Researcher: The target is an integrase DNA-binding domain-containing protein from Novosphingobium.

Target sequence: MPLKELEVKYAPRRQRPYKLSDGGGLHVLVQPNGSKLWRLKYRFNGKEKLLSFGKYPDVTLATARAKRGEAKALLADGVDPAALRQAEQKEPSVGFGDCLTGSTMPFRRHDR

Starting binder sequence: SRRERRRYARRVVRAVASGELSEREIDRIAREAVRRLSPRELMKLLGKIAQTPMGRRHFPRLRRRMGEHSPEFRERHRRWMRGVRVEGEEASQ

A model of the two together, with the target as the first chain:
């Protein structure tokens, strides 16, 4: 069953982290310190992948669902939802490291 | 039609992924893409471009030019980027 707003709002702290699922790979992770993190678990090219959408209540249930919808639309077209974010977050590996190591660079790798 | 827009988008991905593009060519592609595709379709187009090595090289300029020609796309892209983080390698297992 999909989550209700009040279930997220009043989700109790516990000694161990736990998840409340909204379906379609969306869940909120409730951490022992009380923080509530929206995450989307999905598969792309045979790999399980995970996005984070931010914290409740800054990110509401409605906003998290909208982000899930956008991600699912991209997946339906064969697009990895992470690709848009990674393309913006790419930091140039300084040419020194790239030149000396060629293709073997430690990560977080970006495409060169 | 929807089929025509998909065929057009596929051609753009191939063009952007196949070689170096000048600033003039990138702006021309951005203007045409904005005319032909909705903001949602532009997001998908950029996502496919970002999945190729040469596309990633052109991505910042292409995305910027598209935003200059489409405020709706610029806002949609900004909303997607806000707060979204890619988890590390261990999270993908």

Modeller: All structures and binding effects here are computed predictions, not experimental measurements.

Researcher: What does S92P do, in the binder's C-terminal tail?

Modeller: Predicted binding is essentially unchanged, so the starting design remains the incumbent. Neither serine nor proline keeps a steady contact with the target here.

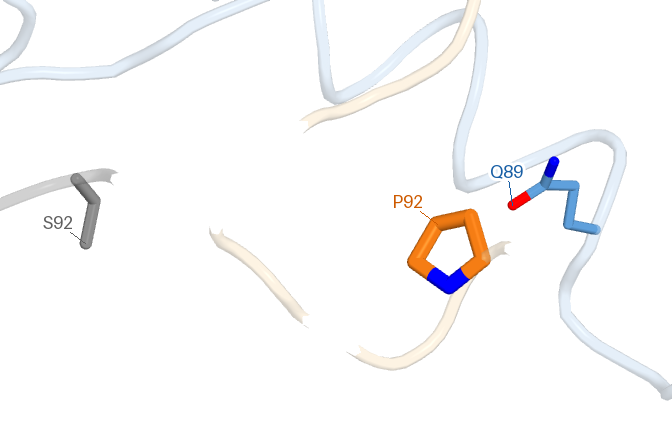
S92P near target Gln89, with the old side chain gray, the new one orange and target residues blue. Dashes in these pictures mark polar contacts in a single prediction; only those that persist from model to model count as bonds in the text.

Researcher: And G47I, in the binder's third helix?

Modeller: It is a far poorer predicted binder. Gly47 just grazes target Val79, Ala83 and Leu84, and with isoleucine no reliable complex emerges. There is probably no room for a branched side chain.

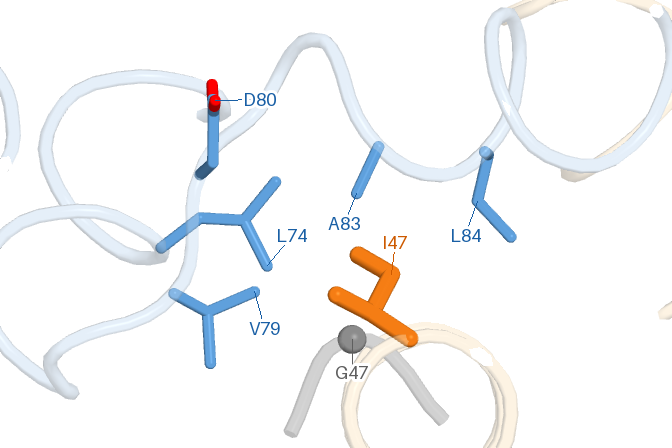
G47I with target Val79, Ala83 and Leu84.

Researcher: What about G83F, just after the fifth helix?

Modeller: That is predicted to impair binding. The glycine lightly brushes target Ser52, Phe53 and Gly54, whereas phenylalanine lies against target Lys67 and Glu70 and forms a backbone hydrogen bond with Lys67. However, the binder shifts, and its Ala50, Arg79 and Trp80 lose contacts, which may outweigh the gain.

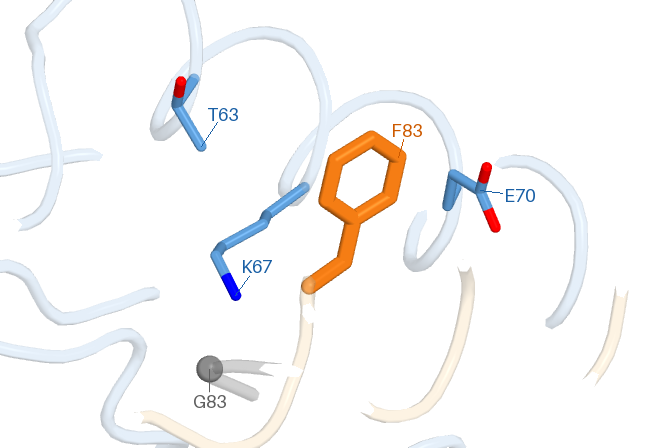
G83F with target Lys67 and Glu70.

Researcher: How does Q51R fare, in the third helix?

Modeller: It is inferior by the score. Gln51 hydrogen-bonds to the backbone of target Asp80, while arginine only skims target Gly78. The longer, charged side chain apparently cannot reproduce that bond.

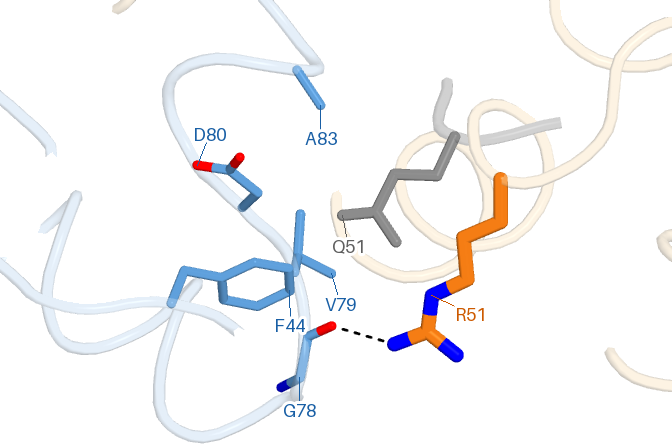
Q51R with target Gly78 and Asp80.

Researcher: What if F59M in the fourth helix comes with E87F and A91G in the tail?

Modeller: Predicted binding is reduced. Met59 keeps the phenylalanine's contacts with target Ala87 and Glu88 but loses Leu84. Phe87 retains the backbone bond to target Leu50, trading contacts with Leu51 and Ser52 for Arg39. Gly91 gives up the alanine's contact with target Leu50. No single mutation can be blamed.

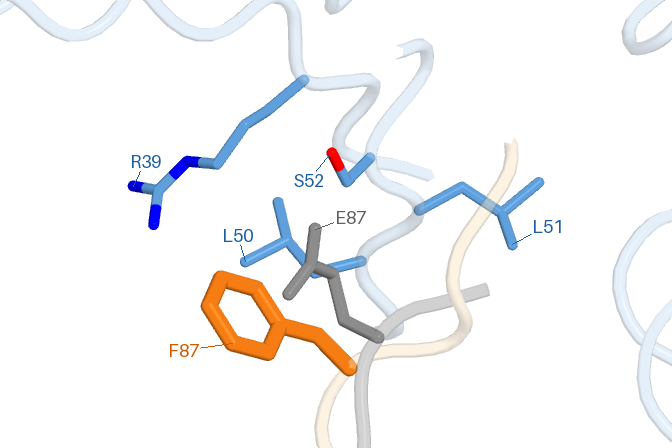
E87F with target Arg39, Leu50, Leu51 and Ser52.

Researcher: And F59Y with H77Y in the fifth helix and E89D in the tail?

Modeller: This candidate is a far better predicted binder and becomes the incumbent, carrying all three forward. Tyr59 rests against target Ala87 and Glu88, though no longer Leu84. Tyr77, like the histidine, leans on and hydrogen-bonds to Glu88. Position 89 has no steady contact either way. The binder shifts, and its Met81 and Glu87 gain hydrogen bonds to target Arg85 and Ser52, respectively. The tyrosines may seat it better, but their effects are not separated.

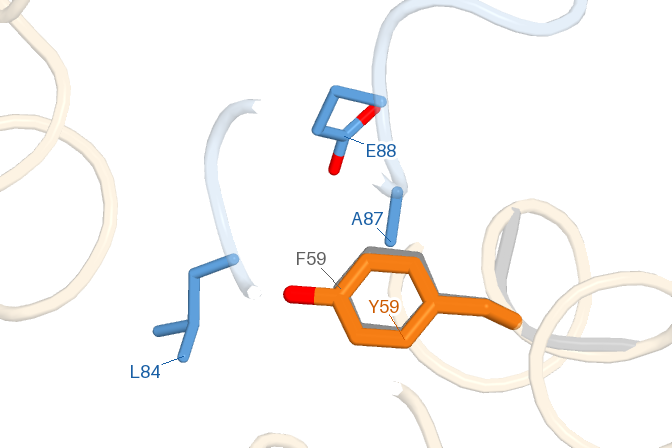
F59Y with target Leu84, Ala87 and Glu88.

Researcher: What does Y77V do to that design?

Modeller: Predicted binding is greatly reduced. Valine loses both the packing and the hydrogen bond with target Glu88, presumably because it is short and has no polar group. Binder Tyr59 picks up a bond to Glu88 as the complex shifts, without rescuing it.

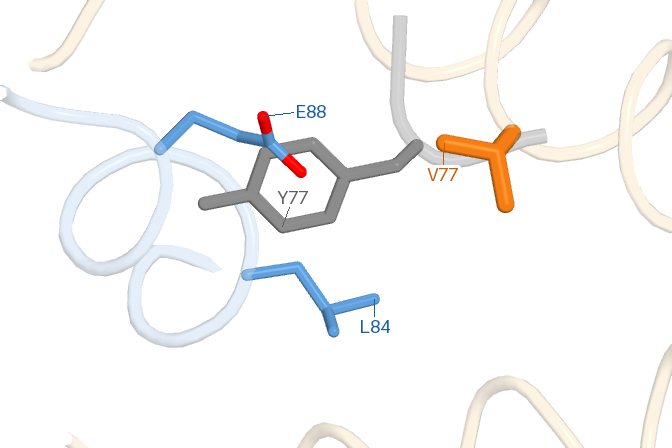
Y77V with target Leu84 and Glu88.

Researcher: How about R82V, at the start of the tail?

Modeller: It is about level with the incumbent by the score, and is not kept. Both residues hydrogen-bond to target Lys67 through their backbone, which likely makes the side chain dispensable.

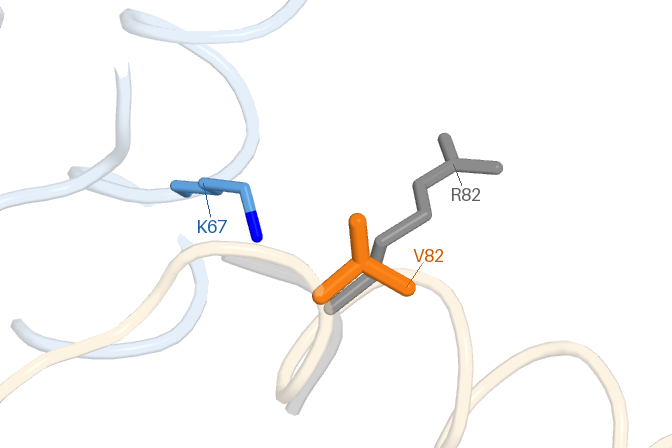
R82V with target Lys67.

Researcher: And K48I in the third helix, R78N in the fifth and A91K in the tail?

Modeller: Predicted binding hardly changes, and the incumbent stays. Ile48 loses the lysine's hydrogen bond to the backbone of target Asp77 and most of its contact with Val79. Binder Gln51 also loses its bond, while Asn78 and Lys91 have no lasting contacts. The contacts don't explain why these losses are tolerated.

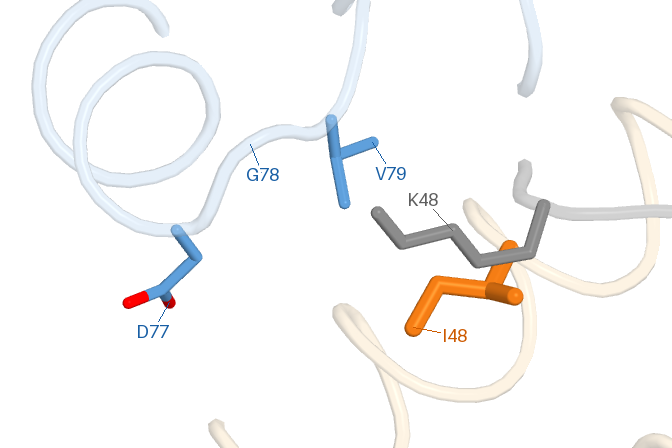
K48I with target Asp77 and Val79.

Researcher: What happens with W80F, in the fifth helix?

Modeller: It is predicted to improve binding, and joins the incumbent. Phenylalanine keeps the backbone bond to target Lys67 and nestles against Lys67, Glu70, Ala71 and Leu74, giving up the tryptophan's reach to Leu51, Phe53 and Pro81. The binder resettles, bringing its Met43 onto target Glu70 and its Tyr59 onto target Leu84. The smaller ring may let the helices fit together better.

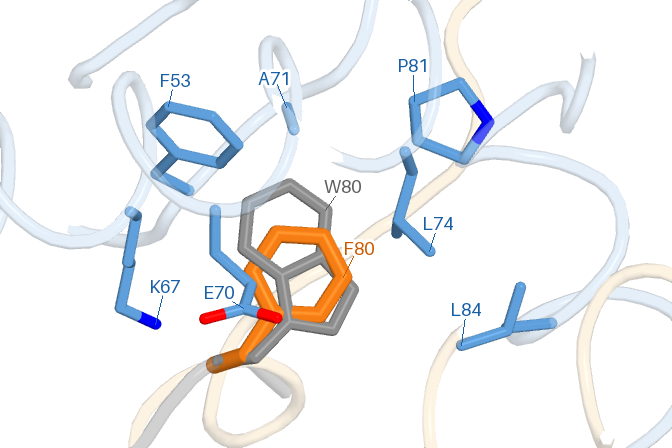
W80F with target Lys67, Glu70, Ala71 and Leu74.

Researcher: And A50K, in the third helix?

Modeller: That is far inferior by the score. Ala50 sits against target Ala83, and lysine leaves the binder without a dependable predicted placement. A long, charged side chain probably cannot fit this close, nonpolar contact.

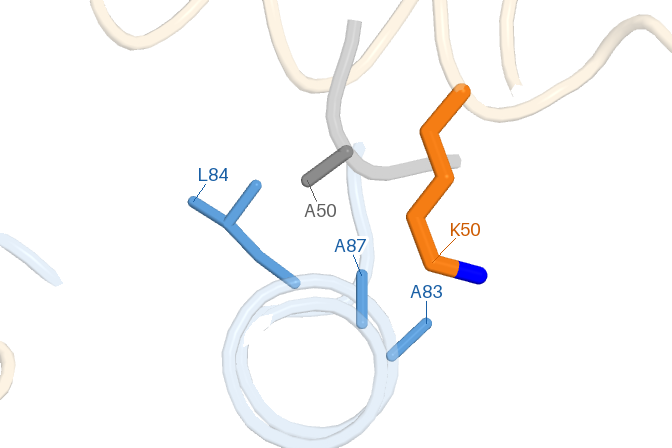
A50K with target Ala83, Leu84 and Ala87.

Researcher: What about Y77R, F80Y and E87L together?

Modeller: They are predicted to impair binding severely. Arg77 forms a salt bridge with target Glu88 in place of the tyrosine's hydrogen bond. Tyr80 loses target Ala71, perhaps because its hydroxyl suits that nonpolar spot poorly. Leu87 adds contacts with target Arg39 and Leu51 but cannot make the glutamate's hydrogen bond to Ser52. Any of these could contribute.

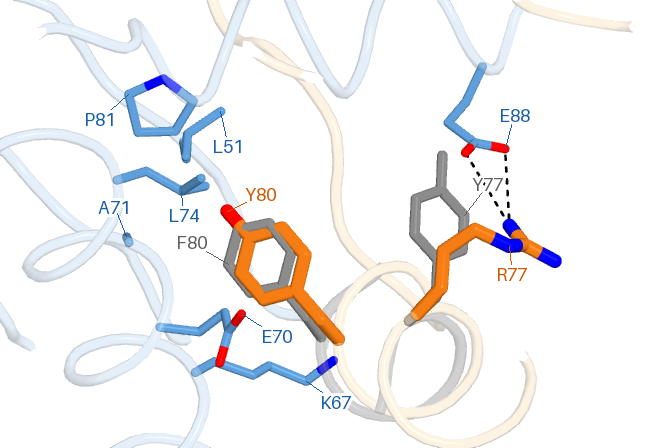
F80Y and Y77R with target Lys67, Glu70, Ala71, Leu74 and Glu88.

Researcher: And R61N in the fourth helix, R76H in the fifth and A91S in the tail?

Modeller: Predicted binding is about the same, so none is kept. His76 replaces the arginine's salt bridge to target Glu70 with a hydrogen bond and packing, while binder Arg40 gains a bridge to Glu70, possibly compensating. Positions 61 and 91 stay unengaged.

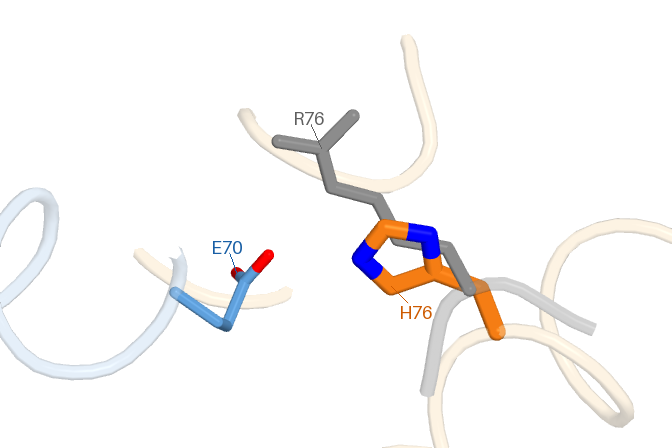
R76H with target Glu70.

Researcher: What does S92T do?

Modeller: It leaves predicted binding effectively unchanged, and the incumbent stands. Threonine, like serine, finds no stable partner on the target.

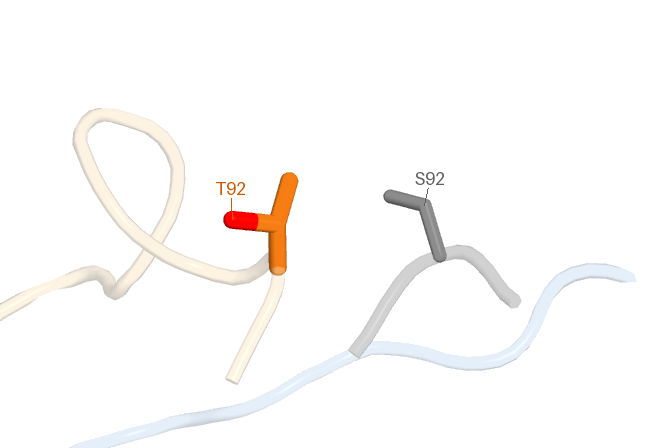
S92T, with no target residue close enough to be drawn.

Researcher: How do R56V and R63H, in the fourth helix, fare with F80E?

Modeller: The candidate is a much poorer predicted binder. Val56 reaches target Ala87 and Lys90, where arginine only grazed Ala87, but His63 loses the salt bridge to target Glu88. Glu80 gives up the ring's packing and the backbone bond to target Lys67, and puts a negative charge near target Glu70. Binder Arg76 also loses its bridge to Glu70. The changes at 63 and 80 are both plausible causes.

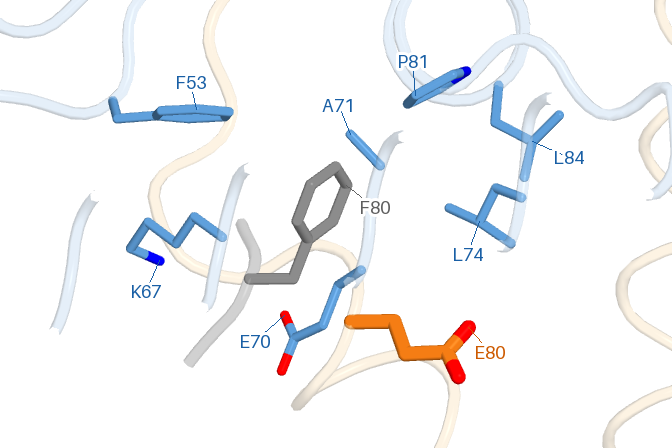
F80E with target Lys67, Glu70, Ala71 and Leu74.

Researcher: And R7E in the first helix, H58N in the fourth and A91E in the tail?

Modeller: The candidate is comparable by the score, and the incumbent remains. Positions 7 and 58 have no steady target contact before or after. Glu91 adds a salt bridge to target Lys47, but a pairing on a presumably flexible tail may be worth little.

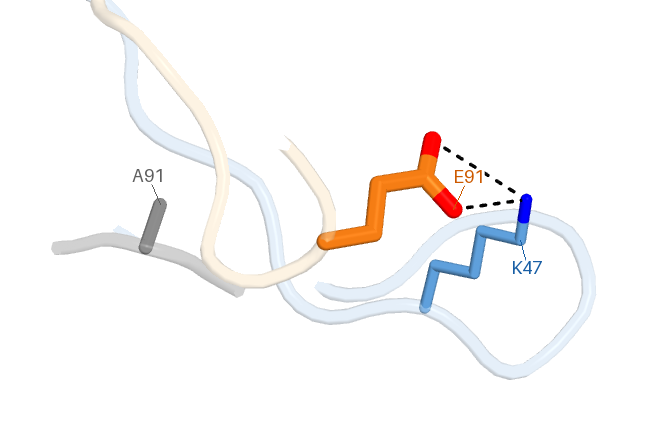
A91E with target Lys47.

Researcher: What about A50V, R76I and A91M?

Modeller: Predicted binding is sharply reduced. Val50 extends the alanine's contact from target Ala83 to Leu84 and Ala87, Ile76 loses the salt bridge to target Glu70, and Met91 stays unengaged. Binder Gln51 and Tyr77 lose their hydrogen bonds. Valine may wedge the surfaces apart, though the lost bridge could matter too.

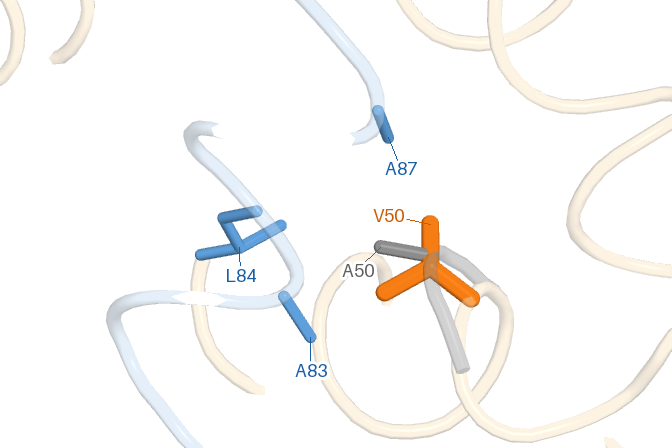
A50V with target Ala83, Leu84 and Ala87.

Researcher: Which design comes out best overall?

Modeller: The one carrying F59Y, H77Y, W80F and E89D. It is far superior to the start by the score, and its interface is predicted with confidence.

Final binder sequence: SRRERRRYARRVVRAVASGELSEREIDRIAREAVRRLSPRELMKLLGKIAQTPMGRRHYPRLRRRMGEHSPEFRERYRRFMRGVRVEGDEASQ

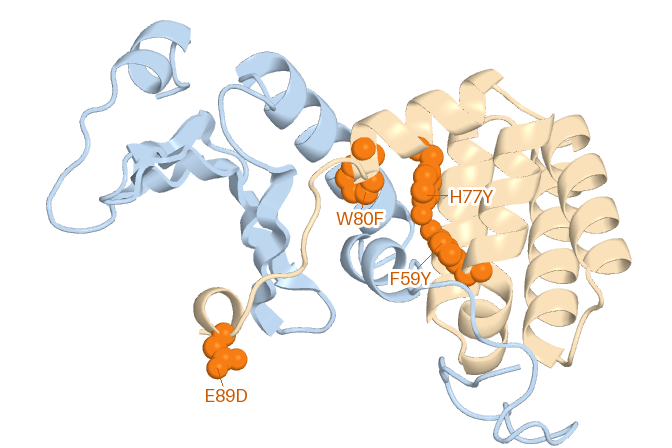
The final complex, with the target pale blue, the binder pale orange and side chains that differ from the start as orange spheres.

Researcher: What does this target want from a binder?

Modeller: The predictions favor phenylalanine at binder position 80, against target Lys67, Glu70, Ala71 and Leu74. Tryptophan does less well, and tyrosine and glutamate appear only in much poorer combinations. Around target Glu88, they favor a side chain at 77 that both packs and hydrogen-bonds, as tyrosine does, accompanied by Tyr59 and the salt bridge from Arg63.

On the binder's third helix, they favor tiny residues at 47 and 50, facing target Ala83, and glutamine at 51 to reach the backbone of target Asp80. A polar partner for target Glu70, such as arginine or histidine at 76, also looks useful. The binder's Met81, Val84 and Val86 supply nonpolar packing, while its Arg85 and Glu87 pair backbone to backbone with the target strand at Ser52 and Leu50.

Binder positions 82, 91 and 92 appear tolerant. The predictions argue against bulk at 47, 50 or 83, arginine at 51 and a short nonpolar side chain at 77.